The target is ribonuclease P protein component 1 from Thermoproteota.

Target sequence: MERNRHNILFHELIGLDVTILSHSDPHLIGVSGRIVDETMNTLRILLNNGRILTVFKRYGLFETTLPGNTKMVIDGSQILGRPEDRLKRLKSSKI

Starting minibinder: SEYRERAKVMREVQRRLAERYPDEEVRSRIHRKVALLLLEVSMEEVRKSPEALAERLEREALAQ

Modelled complex:
């Protein structure tokens, strides 16, 4: 299923291009890359220079561009856990 | 890029918060509020005085 505004929080995040808008590590602020792996608490982000950073989700605020050139801001605390766990939280909230 | 210019403001806010809030959870909450406010500021204003903007946005975030 194509990633969109309604499903992004429980969709697999691998392949998204993101920019870090806020993070507790000041060296990460303004950094852009592509998500290449995801754990319960971290994102692994491939930078243009070939480096891969491990970035904690909880401390970050991320911006991504969805299909249709729509930008979306994702609070890292909303994407804690694996996609299947996030899906369970959505279903339990009913709607 | 615009993200790099905004990052200057955000790093200045982080520096200011580190002086006043030892709790990382508190700093992170305020810093994320500032990041959201900053998205609504024109790039003209961001470029004009990043330090002054950082101070203003910190005050606005704390007032929420």

All structures and binding outcomes here were computed, not measured.

If M10F+A35G was made, binding was likely to be far poorer. In the starting binder, Met10 rested on the target's Ile29 and Ala35 on its Leu21. The variant could not be placed reliably, so its contacts were unknown. Phenylalanine may have crowded the interface, or flexible glycine may have loosened the second helix.

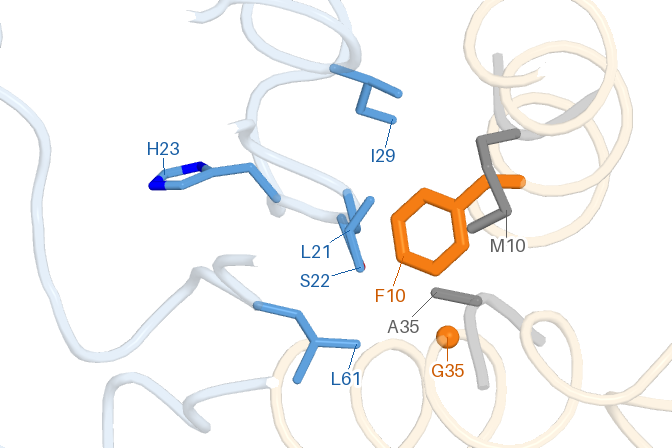
M10F+A35G near Leu21 and Ile29, with old side chains in gray, new ones in orange and target residues in blue. The close-ups each come from a single predicted structure, whose polar contacts are dashed; the text follows the consensus of the predictions, so the two can differ.

With Q14A adopted, the target was predicted to be held far more weakly. Gln14, on the binder's first helix, had hydrogen-bonded to the backbone of target His23 and Ser24 and leaned on Pro26. Alanine only grazed Pro26 and Ile29, suggesting that a methyl group was too small for this spot.

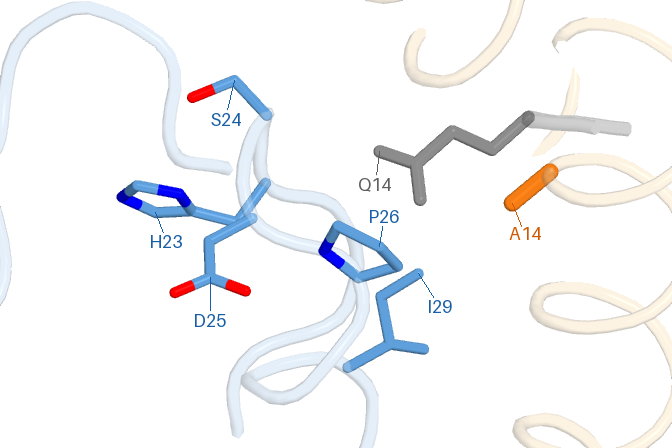
Q14A beside target His23, Ser24, Pro26 and Ile29.

Against the target, Y3R+Q14H+S49N performed better in the prediction and became the parent sequence. Binder Tyr3 had touched target Thr19 and Leu21 and hydrogen-bonded to Glu63. Arg3 instead lay along Thr19, Gly30 and Ser32, bonding to the Gly30 backbone. His14 kept the contact with target Pro26 without glutamine's hydrogen bonds, while binder loop position 49 made no steady contact before or after. No single substitution could be credited.

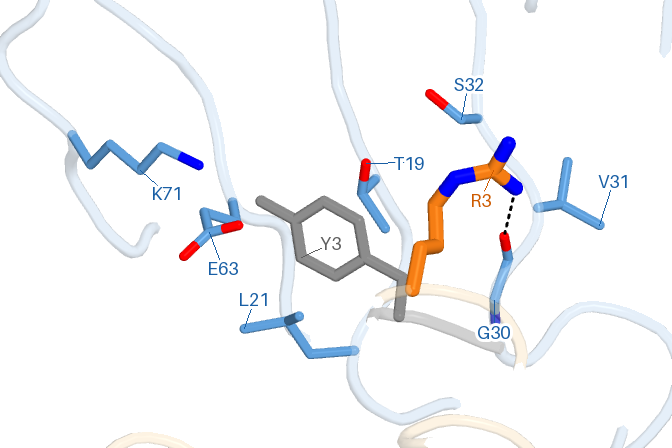
Y3R among target Thr19, Gly30, Ser32 and Glu63.

As for R11Y+A35L, the binder ended up with far worse predicted binding. Its Arg11 had packed against target Ile29 and hydrogen-bonded to that residue's backbone, and its Ala35 had sat on target Leu21. No trustworthy arrangement emerged for the variant. Leucine may have been too bulky where alanine had fitted.

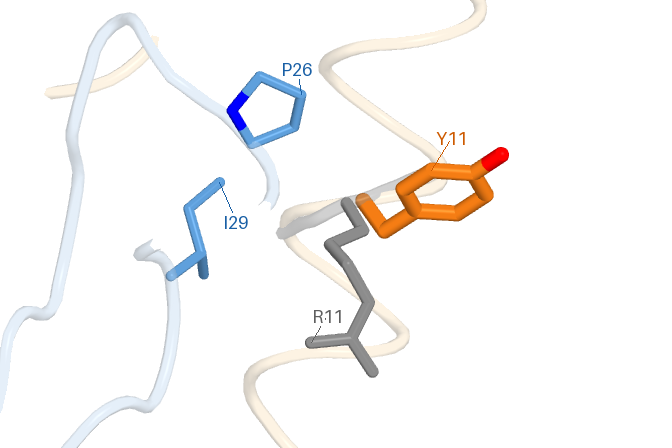
R11Y near target Pro26 and Ile29, with the variant laid onto the earlier pose.

The R3T+L36M variant was compared with the parent sequence, and its computed binding was judged worse. Binder Thr3 traded arginine's hydrogen bond to target Gly30 for one to Thr19. Met36 only brushed target Val73, whereas Leu36 had rested on target Leu61. The binder shifted and lost packing around the target's Ile29, which new salt bridges to Glu63 and Lys71 apparently did not offset.

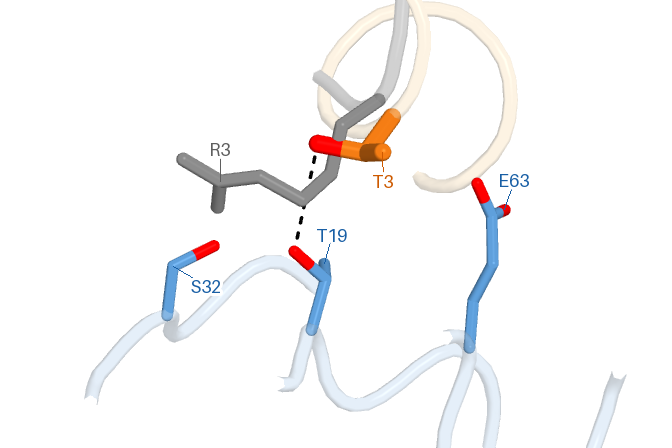
R3T near target Thr19, Ser32 and Glu63, with the old binder laid onto the new pose.

If R3P was made, binding was likely to be better, so this substitution was carried forward. Proline gave up the bond to target Gly30 and settled against Thr19 and Glu63. Binder Arg6 gained a salt bridge to target Glu63, despite the like-charged Lys71 nearby, and binder Met10 moved from target Ile29 to Leu21. Proline is often tolerated in a helix's first turn, and its compact ring may have helped seat this end.

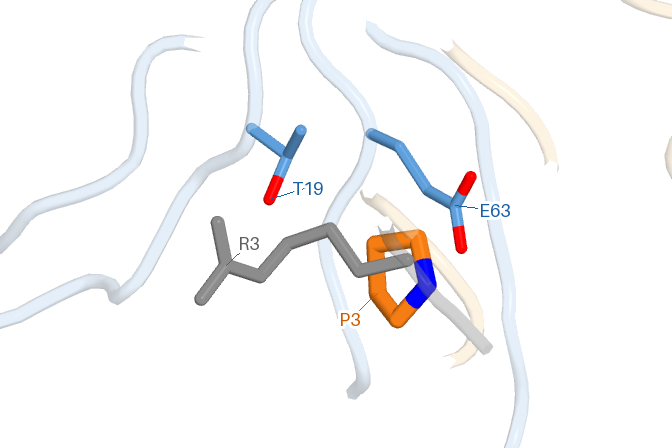
R3P near target Thr19 and Glu63, with the old binder laid onto the new pose.

With E25D+R32V in place, the modelled hold on the target was far weaker. Binder Asp25 hydrogen-bonded to target Tyr59, which Glu25 had scarcely reached. Val32 kept arginine's contact with target Leu61 but not its salt bridge to Asp75. The binder also shifted, parting its Pro3 and Arg6 from target Glu63. Aspartate and valine both form helices poorly, which may have contributed.

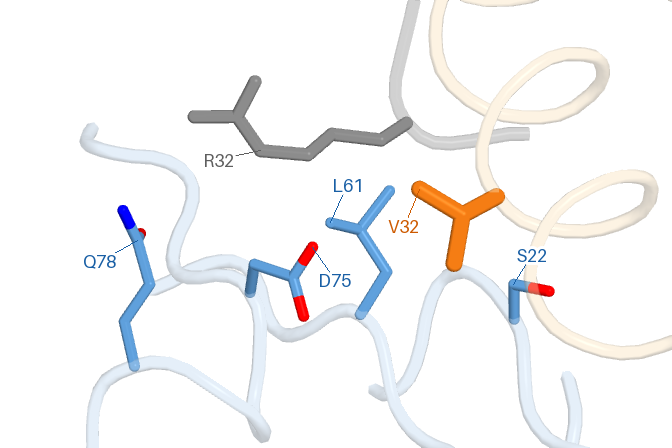
R32V beside target Leu61 and Asp75.

Against the target, A7L+L39R was predicted to perform far worse than the parent sequence. Binder Leu7 pressed on target Ile29 and Gly30, which alanine had only skimmed. Leu39 had nestled among target Glu63, Lys71, Met72 and Val73, whereas Arg39 kept the Val73 contact and formed a salt bridge to Glu63. Binder Arg6 lost its own bridge and Pro3 its packing, so the new charge pair may have displaced more useful contacts.

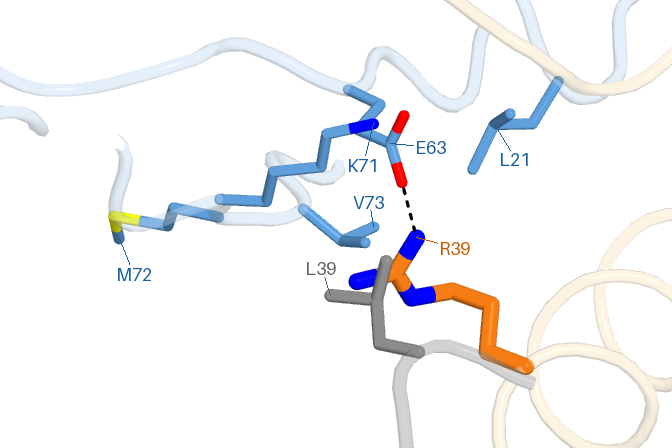
L39R among target Glu63, Lys71, Met72 and Val73.

As for R4N+L36F, the variant was expected to bind about as well as before, and it was not kept. Binder Asn4, like arginine, hardly met the target. Phe36 packed against target Leu61 and Val73, where leucine had only brushed Val73, but the extra contact brought no evident net benefit.

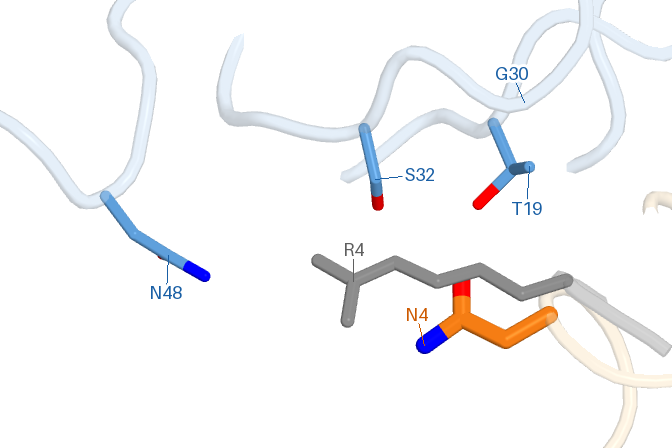
R4N near target Thr19, Gly30, Ser32 and Asn48.

When H14V+R32M was weighed against the parent sequence, its computed binding was judged better, and both substitutions were kept. Binder position 14 moved from target Pro26 to Ile29. Met32 gave up the salt bridge to target Asp75 but lay across both Leu61 and Val73. Binder Ala35 also reached that valine, and Arg4 gained a hydrogen bond to target Ser32. Matching nonpolar side chains to nonpolar surface plausibly helped, though neither substitution was tested alone.

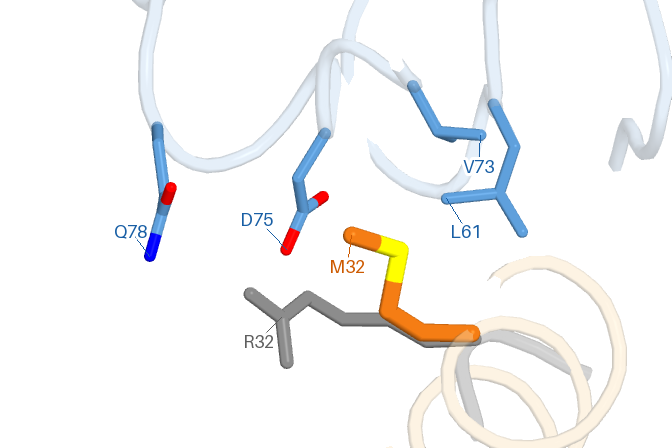
R32M beside target Leu61, Val73 and Asp75.

If E24I+E25A was made, binding was likely to be comparable, so the parent sequence stayed. Binder Ile24 replaced glutamate's hydrogen bond to target Ser24 with packing and still touched Tyr59, which binder Ala25 now met more closely. The added packing may have balanced the lost bond.

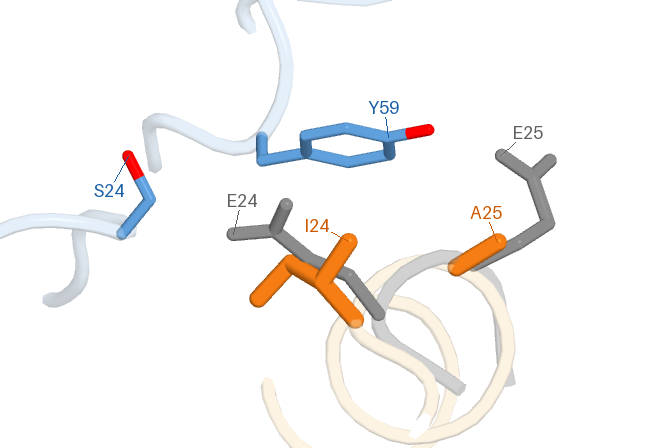
E24I+E25A beside target Ser24 and Tyr59.

With R6H+L39T adopted, the target was expected to be held far more weakly. Neither new side chain made steady contact. That cost the salt bridge to target Glu63 and leucine's packing around Lys71, Met72 and Val73. The binder shifted, and its Pro3 and Arg4 lost contacts too. The original pair probably helped anchor this end, though their shares could not be separated.

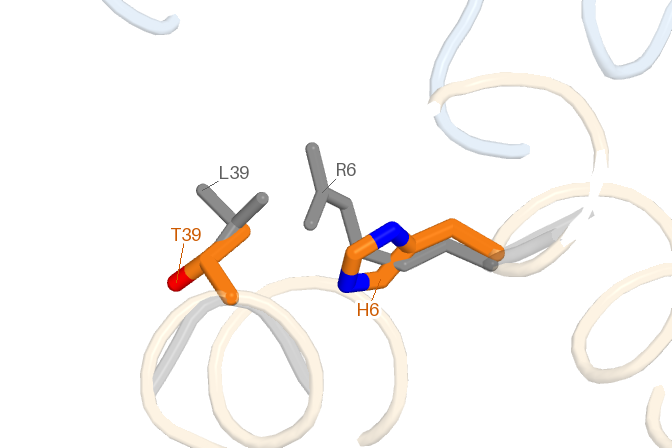
R6H+L39T, with the old binder laid onto the new pose and no target residue close enough to draw.

Against the target, E24K performed worse than the parent sequence in the prediction. Binder Lys24 still leaned on target Tyr59 but lost the hydrogen bond to Ser24. The earlier isoleucine variant had tolerated that loss, so the trouble may have been the reversed charge or the lack of replacement packing.

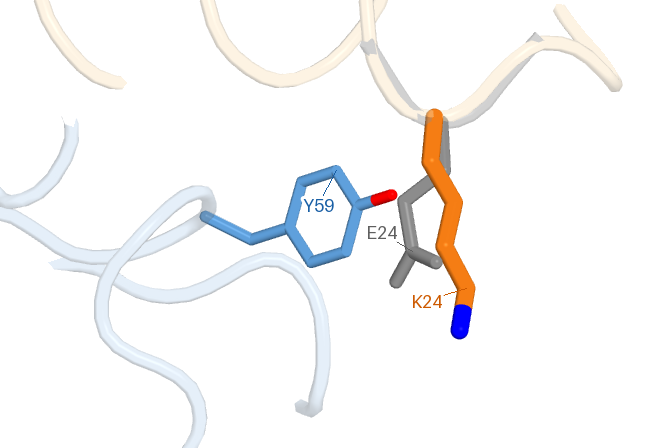
E24K beside target Tyr59, with the old binder laid onto the new pose.

As for H31F, modelled binding ended up worse. Binder His31 had hydrogen-bonded to target Ser22, which a phenyl ring cannot do, and Phe31 only skimmed Ser22, His23 and Ser24. The binder moved and lost its links to target Ser32 and Glu63, suggesting that histidine helped set its position.

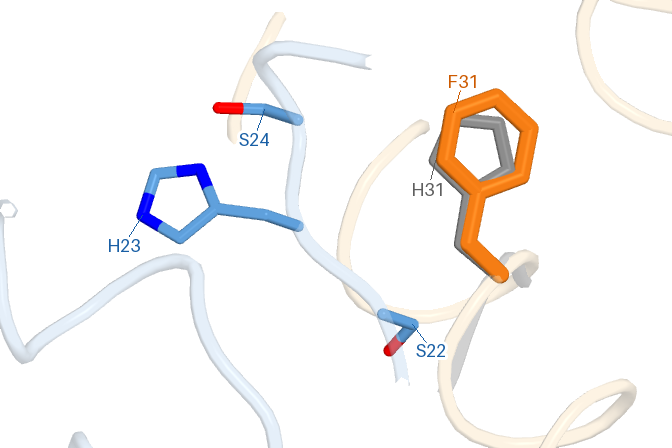
H31F near target Ser22, His23 and Ser24, with the old binder laid onto the new pose.

The A7L+L39F variant was compared with the parent sequence, and its predicted binding was judged far worse. Binder Ala7 had lightly touched the surface around target Leu21 and Ile29, while Leu39 had filled the patch by target Val73. Crowding by the larger side chains was plausible, but there was no reliable structure to show it.

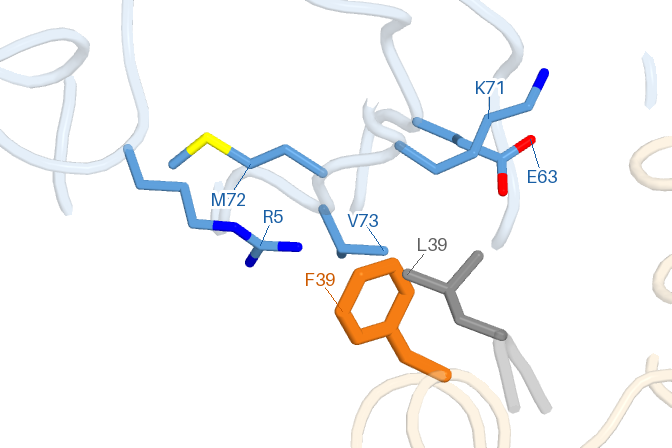
L39F with target Glu63, Lys71, Met72 and Val73.

If R11Y was made alone, binding was likely to be comparable, and the parent sequence was retained. Binder Tyr11 lost arginine's hydrogen bond to the backbone of target Ile29 but kept the packing, which seemed sufficient. This pointed to A35L as the likelier problem in R11Y+A35L, although the parent sequence had since changed.

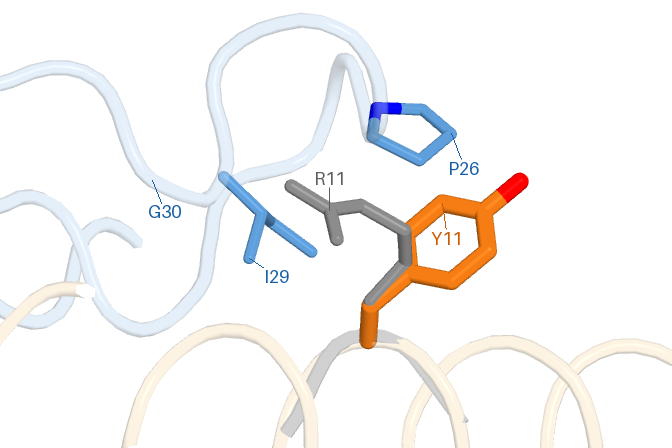
R11Y near target Pro26, Ile29 and Gly30.

The best design carried Y3P+Q14V+R32M+S49N. It had a confidently modelled interface and was predicted to bind far better than the starting minibinder.

Final sequence: SEPRERAKVMREVVRRLAERYPDEEVRSRIHMKVALLLLEVSMEEVRKNPEALAERLEREALAQ

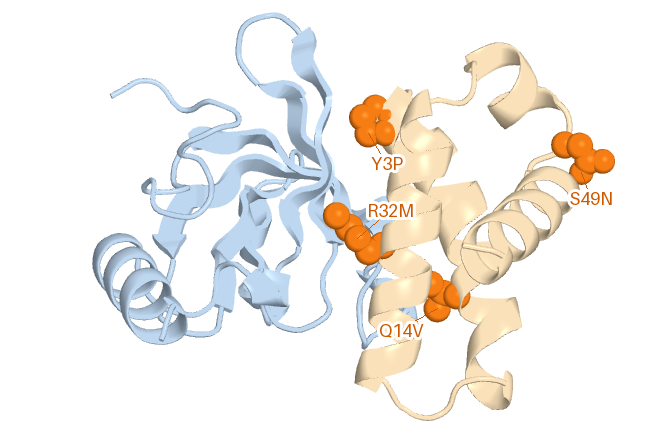
The final complex, with the target in pale blue, the binder in pale orange and side chains that differ from the start as orange spheres.

For this target, the predictions favored nonpolar side chains of moderate size against its hydrophobic surface: binder Met10 on target Leu21, Val14 on Ile29, Met32 across Leu61 and Val73, and Leu39 by Met72 and Val73. They also favored a compact proline at binder position 3, against target Thr19 and Glu63.

Around that packing, the preferred design linked binder Arg4 to target Ser32, Arg6 to Glu63, and His31 to Ser22. Binder position 11 accepted arginine or tyrosine, and position 24 accepted glutamate or, alongside Ala25, isoleucine.

In the binder, the predictions disfavored alanine at 14, lysine at 24 and phenylalanine at 31. Paired substitutions also suggested, less certainly, keeping Ala7 and Ala35 small, leaving Arg6 and Leu39 in place, and avoiding poor helix formers in the second helix.